# Editing a nanobody against an extradiol dioxygenase

The target is an extradiol dioxygenase from Gammaproteobacteria.

Target sequence: MAICRVDTVSIPVSDQNQALQFYRDVLGFELIRDHAESQQTRWVQLVPKGAETTISLVKPFAGMEAGGIQGLVVQTYDIQSTHQELTGRGVALSEIITMMEGRFATFNDPDGNGWVLIESTGSMLA

Starting nanobody, numbered sequentially along its chain: DVQLVESGGGLVQPGGSLRLSCAASESISGITLLAWYRQGPGEQRELVAVIASGDITVYADSVKGRFTISRDNAKNMVYLLMSNLRPEDTAVYYCNRDSGSPWGQGTQVTVSS

All structures and binding effects here are computed predictions, and none has been tested experimentally.

## Round 1

If we swap in p.Ser99Asp + p.Gly100Lys, does the binder hold onto the target any differently?

Prediction: Yes, it holds far less well.

In the binder's CDR3, Ser99 hydrogen-bonds to target Glu95 through both backbone and side chain, while Gly100 has no consistent contact. The variant cannot be placed reliably on the target. Aspartate may repel Glu95, but this round cannot separate the two edits.

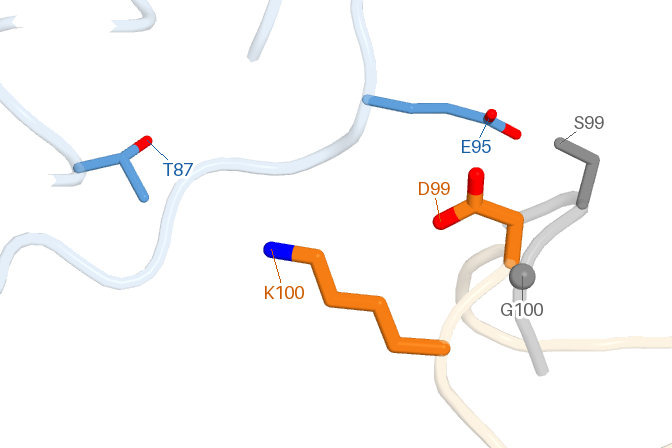
p.Ser99Asp + p.Gly100Lys with target Thr87 and Glu95, showing old side chains in gray, new ones in orange and target residues in blue. In every panel, a dashed line is a polar contact in that particular model; the text goes by what most predictions agree on, which may be fewer bonds.

## Round 2

Would p.Ile56Trp + p.Asp98His hurt the binder's grip?

Prediction: Yes, it would weaken binding.

Binder Ile56, in CDR2, rests against target Leu125, and Asp98, in CDR3, against target Glu95. With both replaced, the modeled pose is uncertain. Either ring could be an awkward fit.

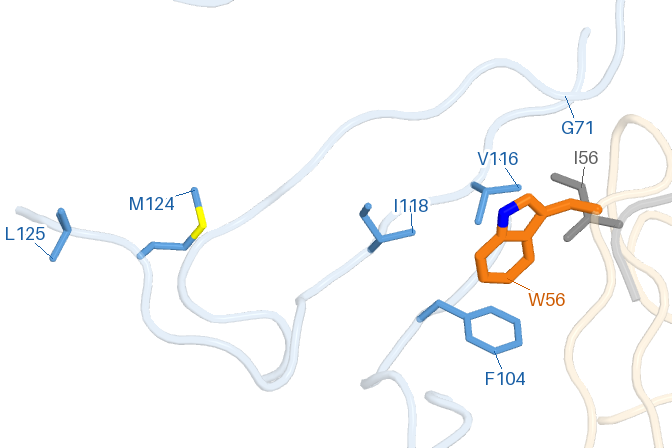
p.Ile56Trp with target Gly71, Phe104, Val116 and Leu125.

## Round 3

Consider p.Ser53Gln. Does it raise, lower or preserve binding?

Prediction: It lowers it sharply.

Binder Ser53, in CDR2, nestles against target Gly114 and hydrogen-bonds to Gln70 and the backbones of Gly71 and Gly114. Glutamine yields no dependable pose. It is also polar, but probably too long for a site so close to the target's main chain.

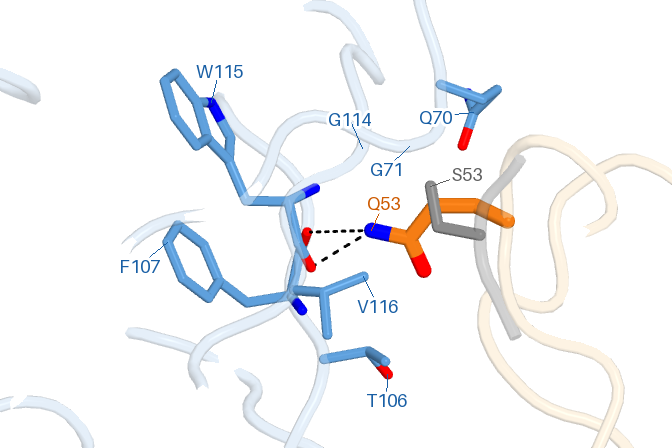
p.Ser53Gln with target Gln70, Gly71 and Gly114.

## Round 4

Is binding lower or higher after p.Thr32Ser?

Prediction: Neither; it is essentially the same.

Binder Thr32, in CDR1, hydrogen-bonds to target Thr106 and lies along the strand from Thr106 to Asn108. Serine keeps the bond and the packing on Thr106 and Phe107, though it loses Asn108, and binder Leu33 slips off target Phe104. Threonine's methyl group seems dispensable. The starting design remains the best design so far.

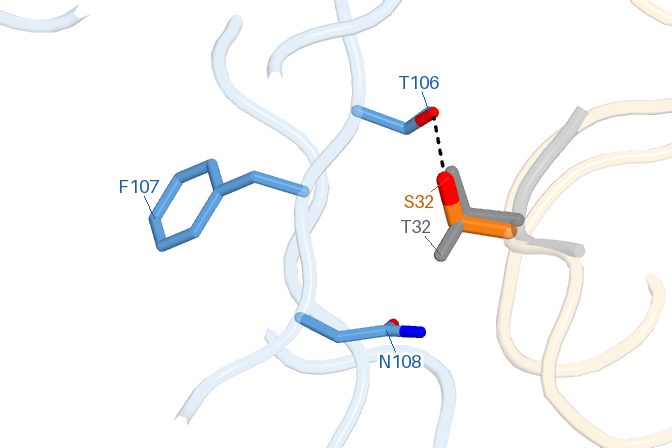
p.Thr32Ser with target Thr106, Phe107 and Asn108.

## Round 5

With p.Gly54Ser swapped in, does the binder's hold change?

Prediction: Yes, it loses much of its hold.

Binder Gly54, in CDR2, only grazes target Gln70 and Gly71, yet serine leaves the pose unresolved. Such light contacts do not explain the loss. Glycine may allow a backbone turn that positions its neighbor, Ser53.

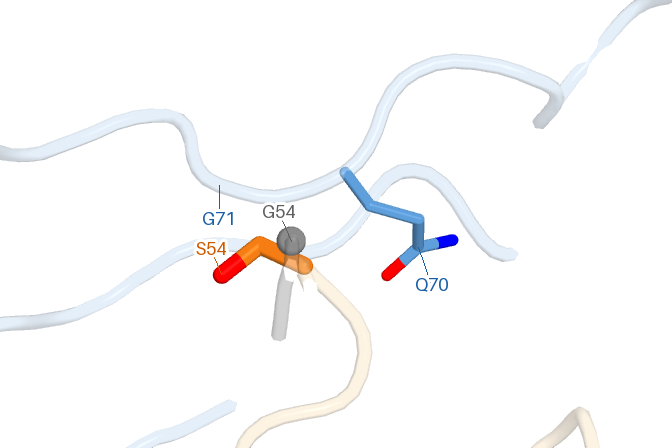
p.Gly54Ser, laid onto the earlier design's pose, with target Gln70 and Gly71.

## Round 6

Would p.Gly30His hurt the binder's grip on the target?

Prediction: Yes, the grip would loosen.

The backbone of binder Gly30, in CDR1, hydrogen-bonds to target Asn108. The histidine variant has no trustworthy placement, so the fate of that bond is unknown. A rigid ring close to the backbone may sit poorly here.

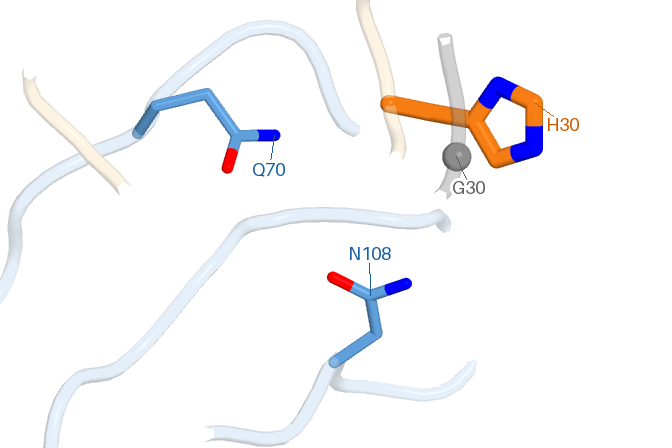
p.Gly30His with target Gln70 and Asn108.

## Round 7

Consider p.Ser53Met. Is binding raised, lowered or preserved?

Prediction: It is lowered.

Methionine lacks the hydroxyl that suits binder Ser53 to its site among target Gln70, Gly71 and Gly114, and the pose becomes uncertain. Like glutamine, it probably needs more room than the site offers.

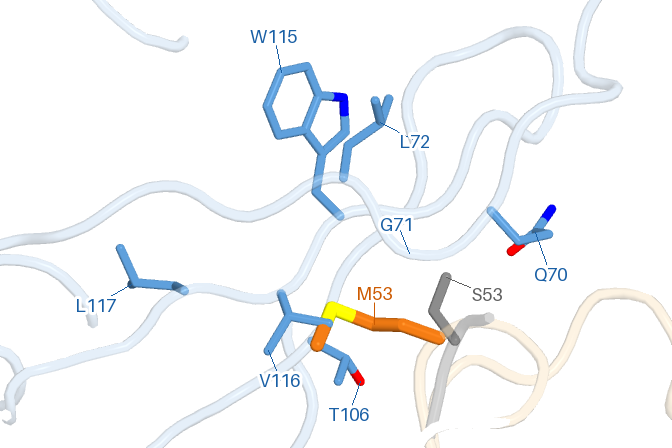
p.Ser53Met, laid onto the earlier design's pose, with target Gln70, Gly71, Thr106 and Val116.

## Round 8

Is binding to the target lower or higher after p.Ala52Val?

Prediction: Lower.

Binder Ala52, in CDR2, brushes target Phe104 and Thr106. Valine might seem a way to add hydrophobic contact, but it gives no reliable pose. Light contact need not mean spare room, and a branched side chain may crowd the loop.

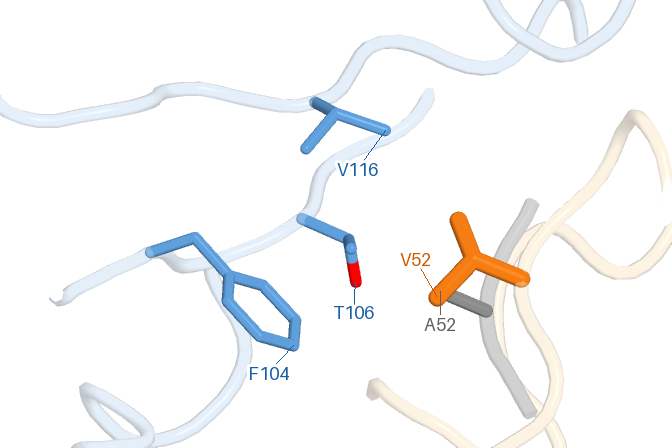
p.Ala52Val with target Phe104, Thr106 and Val116.

## Round 9

If we swap in p.Gly100Lys alone, does the binder hold on any differently?

Prediction: Yes, it holds on better.

Neither glycine nor lysine at this CDR3 position touches the target consistently, and binder Leu33 loses its packing on target Phe104, so the contacts do not explain the gain. The result does point to Asp99 as the likely trouble in round 1. This variant becomes the best design so far, and Lys100 is carried forward.

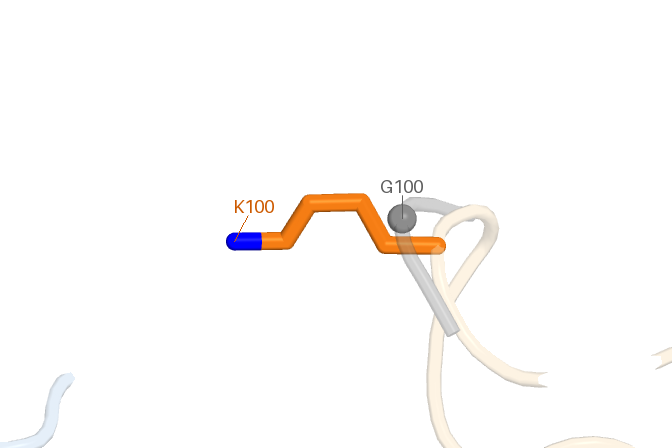
p.Gly100Lys, with no target residue close enough to be drawn.

## Round 10

Would p.Ala52Leu hurt the binder's grip?

Prediction: Yes, it would reduce binding.

Binder Ala52 now lightly touches target Phe104, Thr106 and Val116. Leucine, like valine, leaves the placement in doubt. These partly hydrophobic surroundings apparently have little room for a larger side chain.

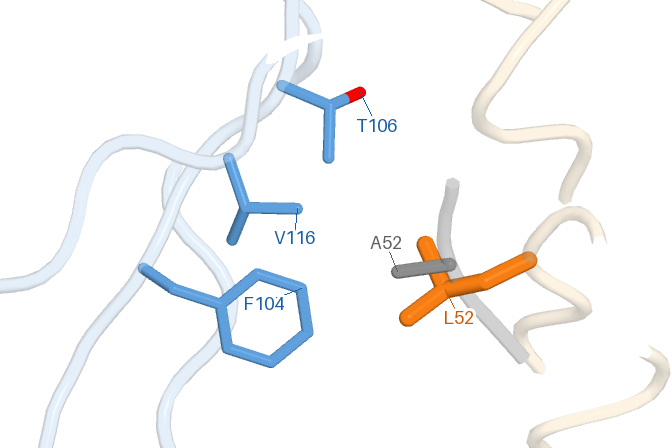
p.Ala52Leu with target Phe104, Thr106 and Val116.

## Round 11

Consider p.Ala52Thr + p.Tyr59Trp. Does the pair raise, lower or preserve binding?

Prediction: It lowers it.

Both CDR2 positions keep only part of their faint contact: Thr52 with target Thr106, and Trp59 with target Met99. Binder Thr32, Leu33 and Tyr37 gain contacts with target Asn108, Phe104 and Glu95, respectively. However, binder Ser53 loses its bonds to the Gly71 and Gly114 backbones and its packing on Gly114. That loss plausibly outweighs the gains, though either edit could cause it.

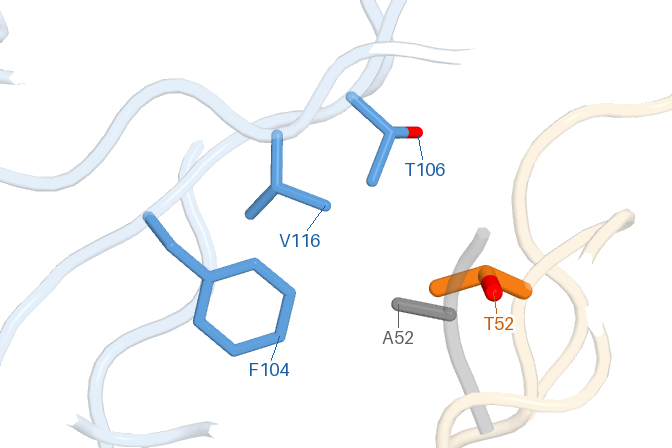
p.Ala52Thr with target Phe104, Thr106 and Val116.

## Round 12

Is binding lower or higher after p.Ser53Gly?

Prediction: Lower.

Binder residue 53 loses its hydrogen bonds and merely skims target Gln70, Gly71 and Val116. Binder Gly30 also loses its bond to target Asn108, while Thr32 and Leu33 gain packing on target Gly114 and Phe104. Small size alone is apparently not enough: the site seems to need serine's hydroxyl too.

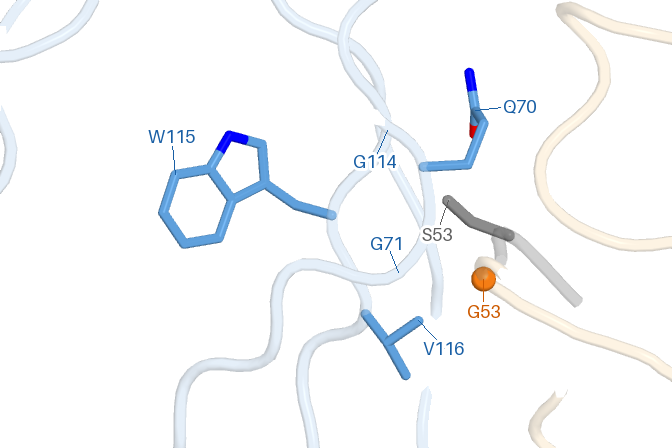
p.Ser53Gly with target Gln70, Gly71, Gly114 and Val116.

## Round 13

If we swap in p.Ile56Val + p.Ser99Tyr, does the binder's hold change?

Prediction: Yes, it becomes much weaker.

In the best design so far, binder Ile56 only grazes target Gly71, Val73 and Val116, while Ser99 hydrogen-bonds to target Glu95. The variant has no dependable pose. Tyrosine carries its hydroxyl much farther out than serine, which may spoil that bonding, but valine could also contribute.

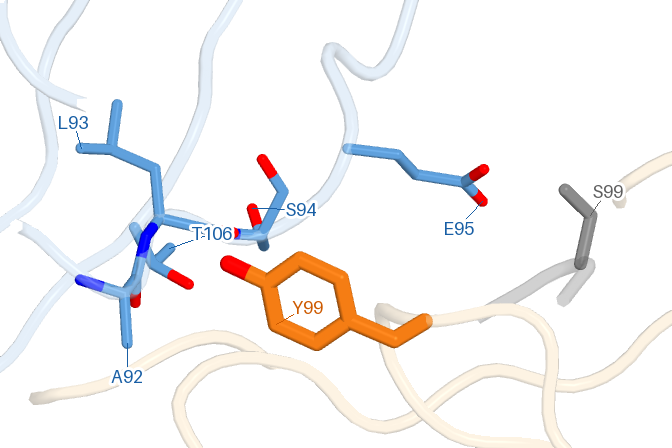
p.Ser99Tyr, laid onto the earlier design's pose, with target Ser94, Glu95 and Thr106.

## Round 14

Would p.Leu33Ile + p.Ser99Gly hurt the binder's grip?

Prediction: Yes, it would weaken it greatly.

Binder Leu33, in CDR1, sits against target Ser94, Ile97 and Thr106. Isoleucine moves its branch nearer the backbone, while glycine removes the hydroxyl that Ser99 offers target Glu95. The resulting pose is uncertain, and either change could be responsible.

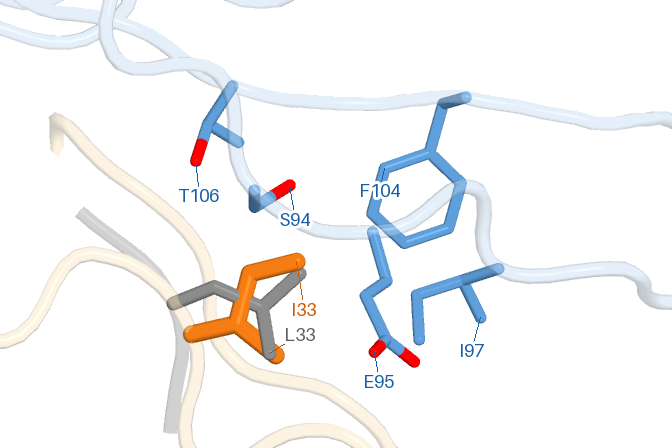
p.Leu33Ile with target Ser94, Ile97, Phe104 and Thr106.

## Round 15

Consider p.Ser99Thr. Does it raise, lower or preserve binding?

Prediction: It preserves it.

Threonine keeps both the backbone and side-chain hydrogen bonds to target Glu95 and adds packing against it. A short side chain with a hydroxyl seems to be what matters, with the methyl adding little. The best design so far keeps Ser99.

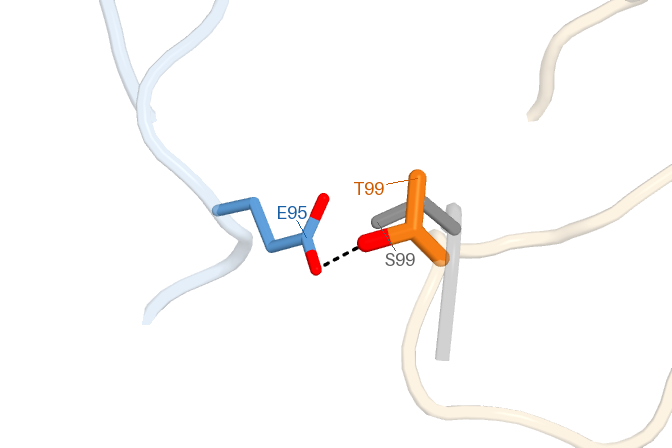
p.Ser99Thr with target Glu95.

## Round 16

Is binding lower or higher after p.Ser53Leu + p.Val58His?

Prediction: Much lower.

Leucine replaces the binder's hydroxyl beside target Gln70, Gly71 and Gly114. Histidine puts a polar ring where Val58, also in CDR2, meets the hydrophobic target residues Met99 and Phe104. No reliable pose emerges. Earlier rounds make Leu53 suspect, but the share of His58 is unknown.

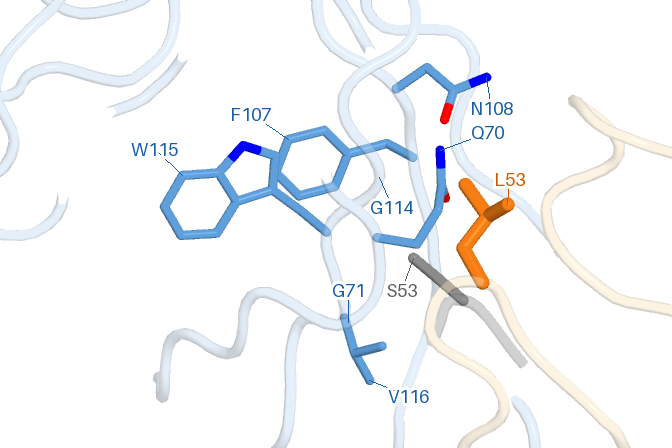
p.Ser53Leu, laid onto the earlier design's pose, with target Gln70, Gly71 and Gly114.

## Round 17

With p.Val58Leu + p.Ser99Thr swapped in, does the binder hold on any differently?

Prediction: Yes, its hold improves.

Binder Leu58 keeps valine's packing on target Met99 and Phe104 and extends it to Glu101 and Met124. Binder Leu33 regains target Phe104, and Thr99 bonds to and presses against target Glu95. Since Thr99 alone changed little in round 15, the gain probably comes from leucine covering this largely hydrophobic patch more fully. Both edits join the best design so far.

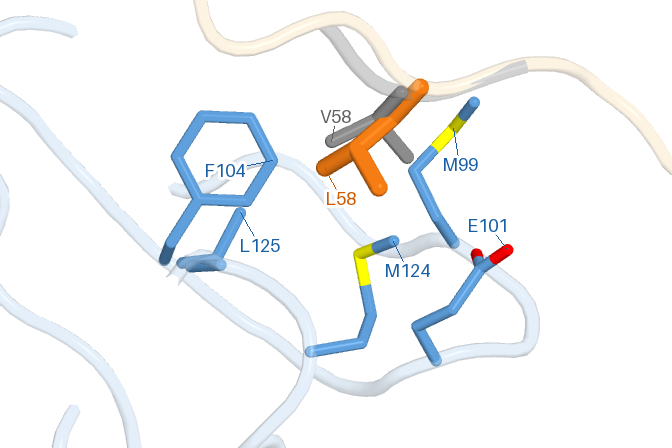
p.Val58Leu with target Met99, Glu101, Phe104 and Met124.

## Round 18

Would p.Leu58Lys hurt the binder's grip?

Prediction: Yes, it would weaken binding severely.

Lysine still lies against target Met99 and Met124 and adds a hydrogen bond to the Ser123 backbone, but it loses Phe104 and Glu101. Binder Asp98 also comes close to the like-charged target Glu95. The new bond seems a poor trade for hydrophobic packing, so Leu58 stays.

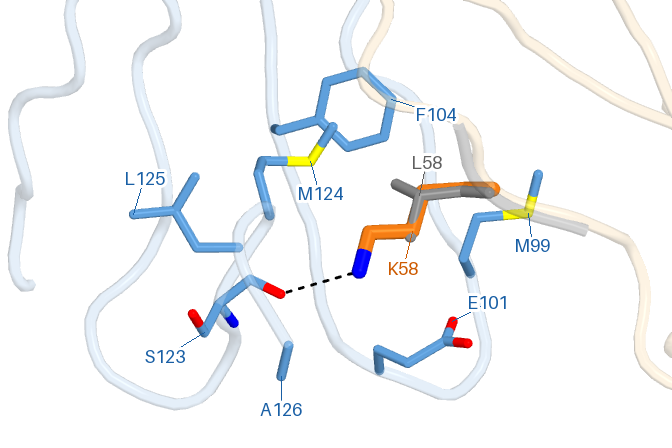
p.Leu58Lys with target Met99, Glu101, Phe104, Ser123 and Met124.

## Round 19

Consider p.Gly30Lys. Does it raise, lower or preserve binding?

Prediction: It raises it substantially.

Binder Lys30 keeps the backbone bond to target Asn108, lies against Gly67 and Gly112, and hydrogen-bonds to the Asp111 backbone. Binder Leu33 loses its packing on target Thr106. Unlike histidine's ring, lysine's long, flexible chain can apparently follow the surface and reach a new polar partner. The edit is kept.

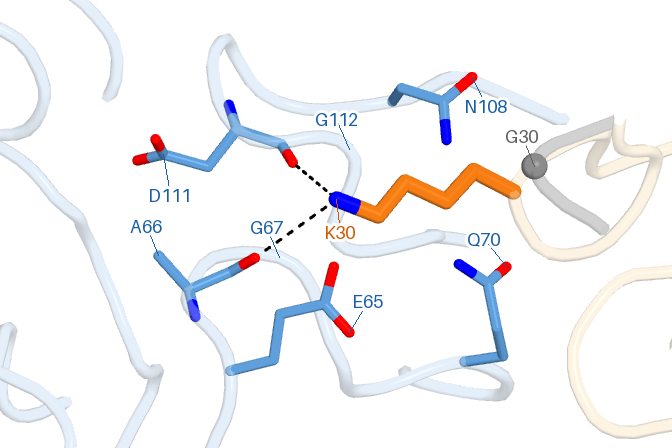
p.Gly30Lys with target Gly67, Asn108, Asp111 and Gly112.

## The resulting design

The best design overall comes from round 19 and carries p.Gly30Lys + p.Val58Leu + p.Ser99Thr + p.Gly100Lys. It is predicted to bind far better than the starting nanobody, with a confidently modeled interface.

Final sequence: DVQLVESGGGLVQPGGSLRLSCAASESISKITLLAWYRQGPGEQRELVAVIASGDITLYADSVKGRFTISRDNAKNMVYLLMSNLRPEDTAVYYCNRDTKSPWGQGTQVTVSS

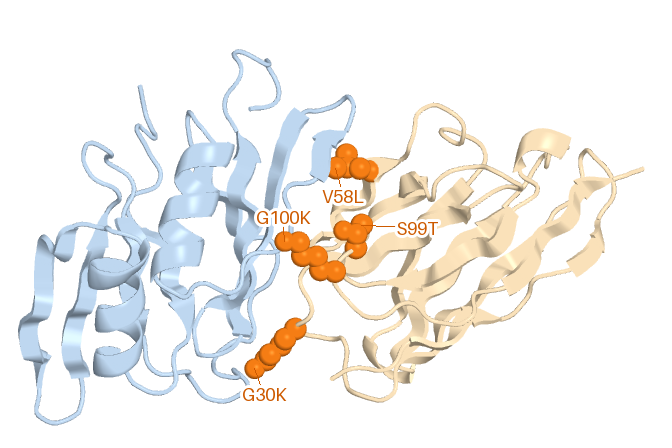
The whole final complex, with the target in pale blue, the binder in pale orange and side chains that differ from the start as orange spheres.

## What this target wants from a binder

The predictions favor hydrophobic cover for the target strands bearing Ile97, Met99 and Phe104. Binder Leu33, Val50 and Leu58 supply it, with leucine preferred to valine or lysine at 58. Beside this patch, framework Asp61 rests on target Met100 and Lys64 forms a salt bridge with target Glu101, though neither binder position was varied.

They also favor short side chains with a hydroxyl at three binder positions: serine at 53 for target Gln70, Gly71 and Gly114, and serine or threonine at both 32, for target Thr106, and 99, for target Glu95. Lysine is favored at 30, where it reaches the target's Asp111 backbone, and at 100, for reasons the contacts do not reveal.

The predictions argue against enlarging binder Ala52 or Gly54, lengthening or removing the Ser53 side chain, and placing histidine at 30 or lysine at 58. Aspartate at 99, facing target Glu95, is probably also best avoided.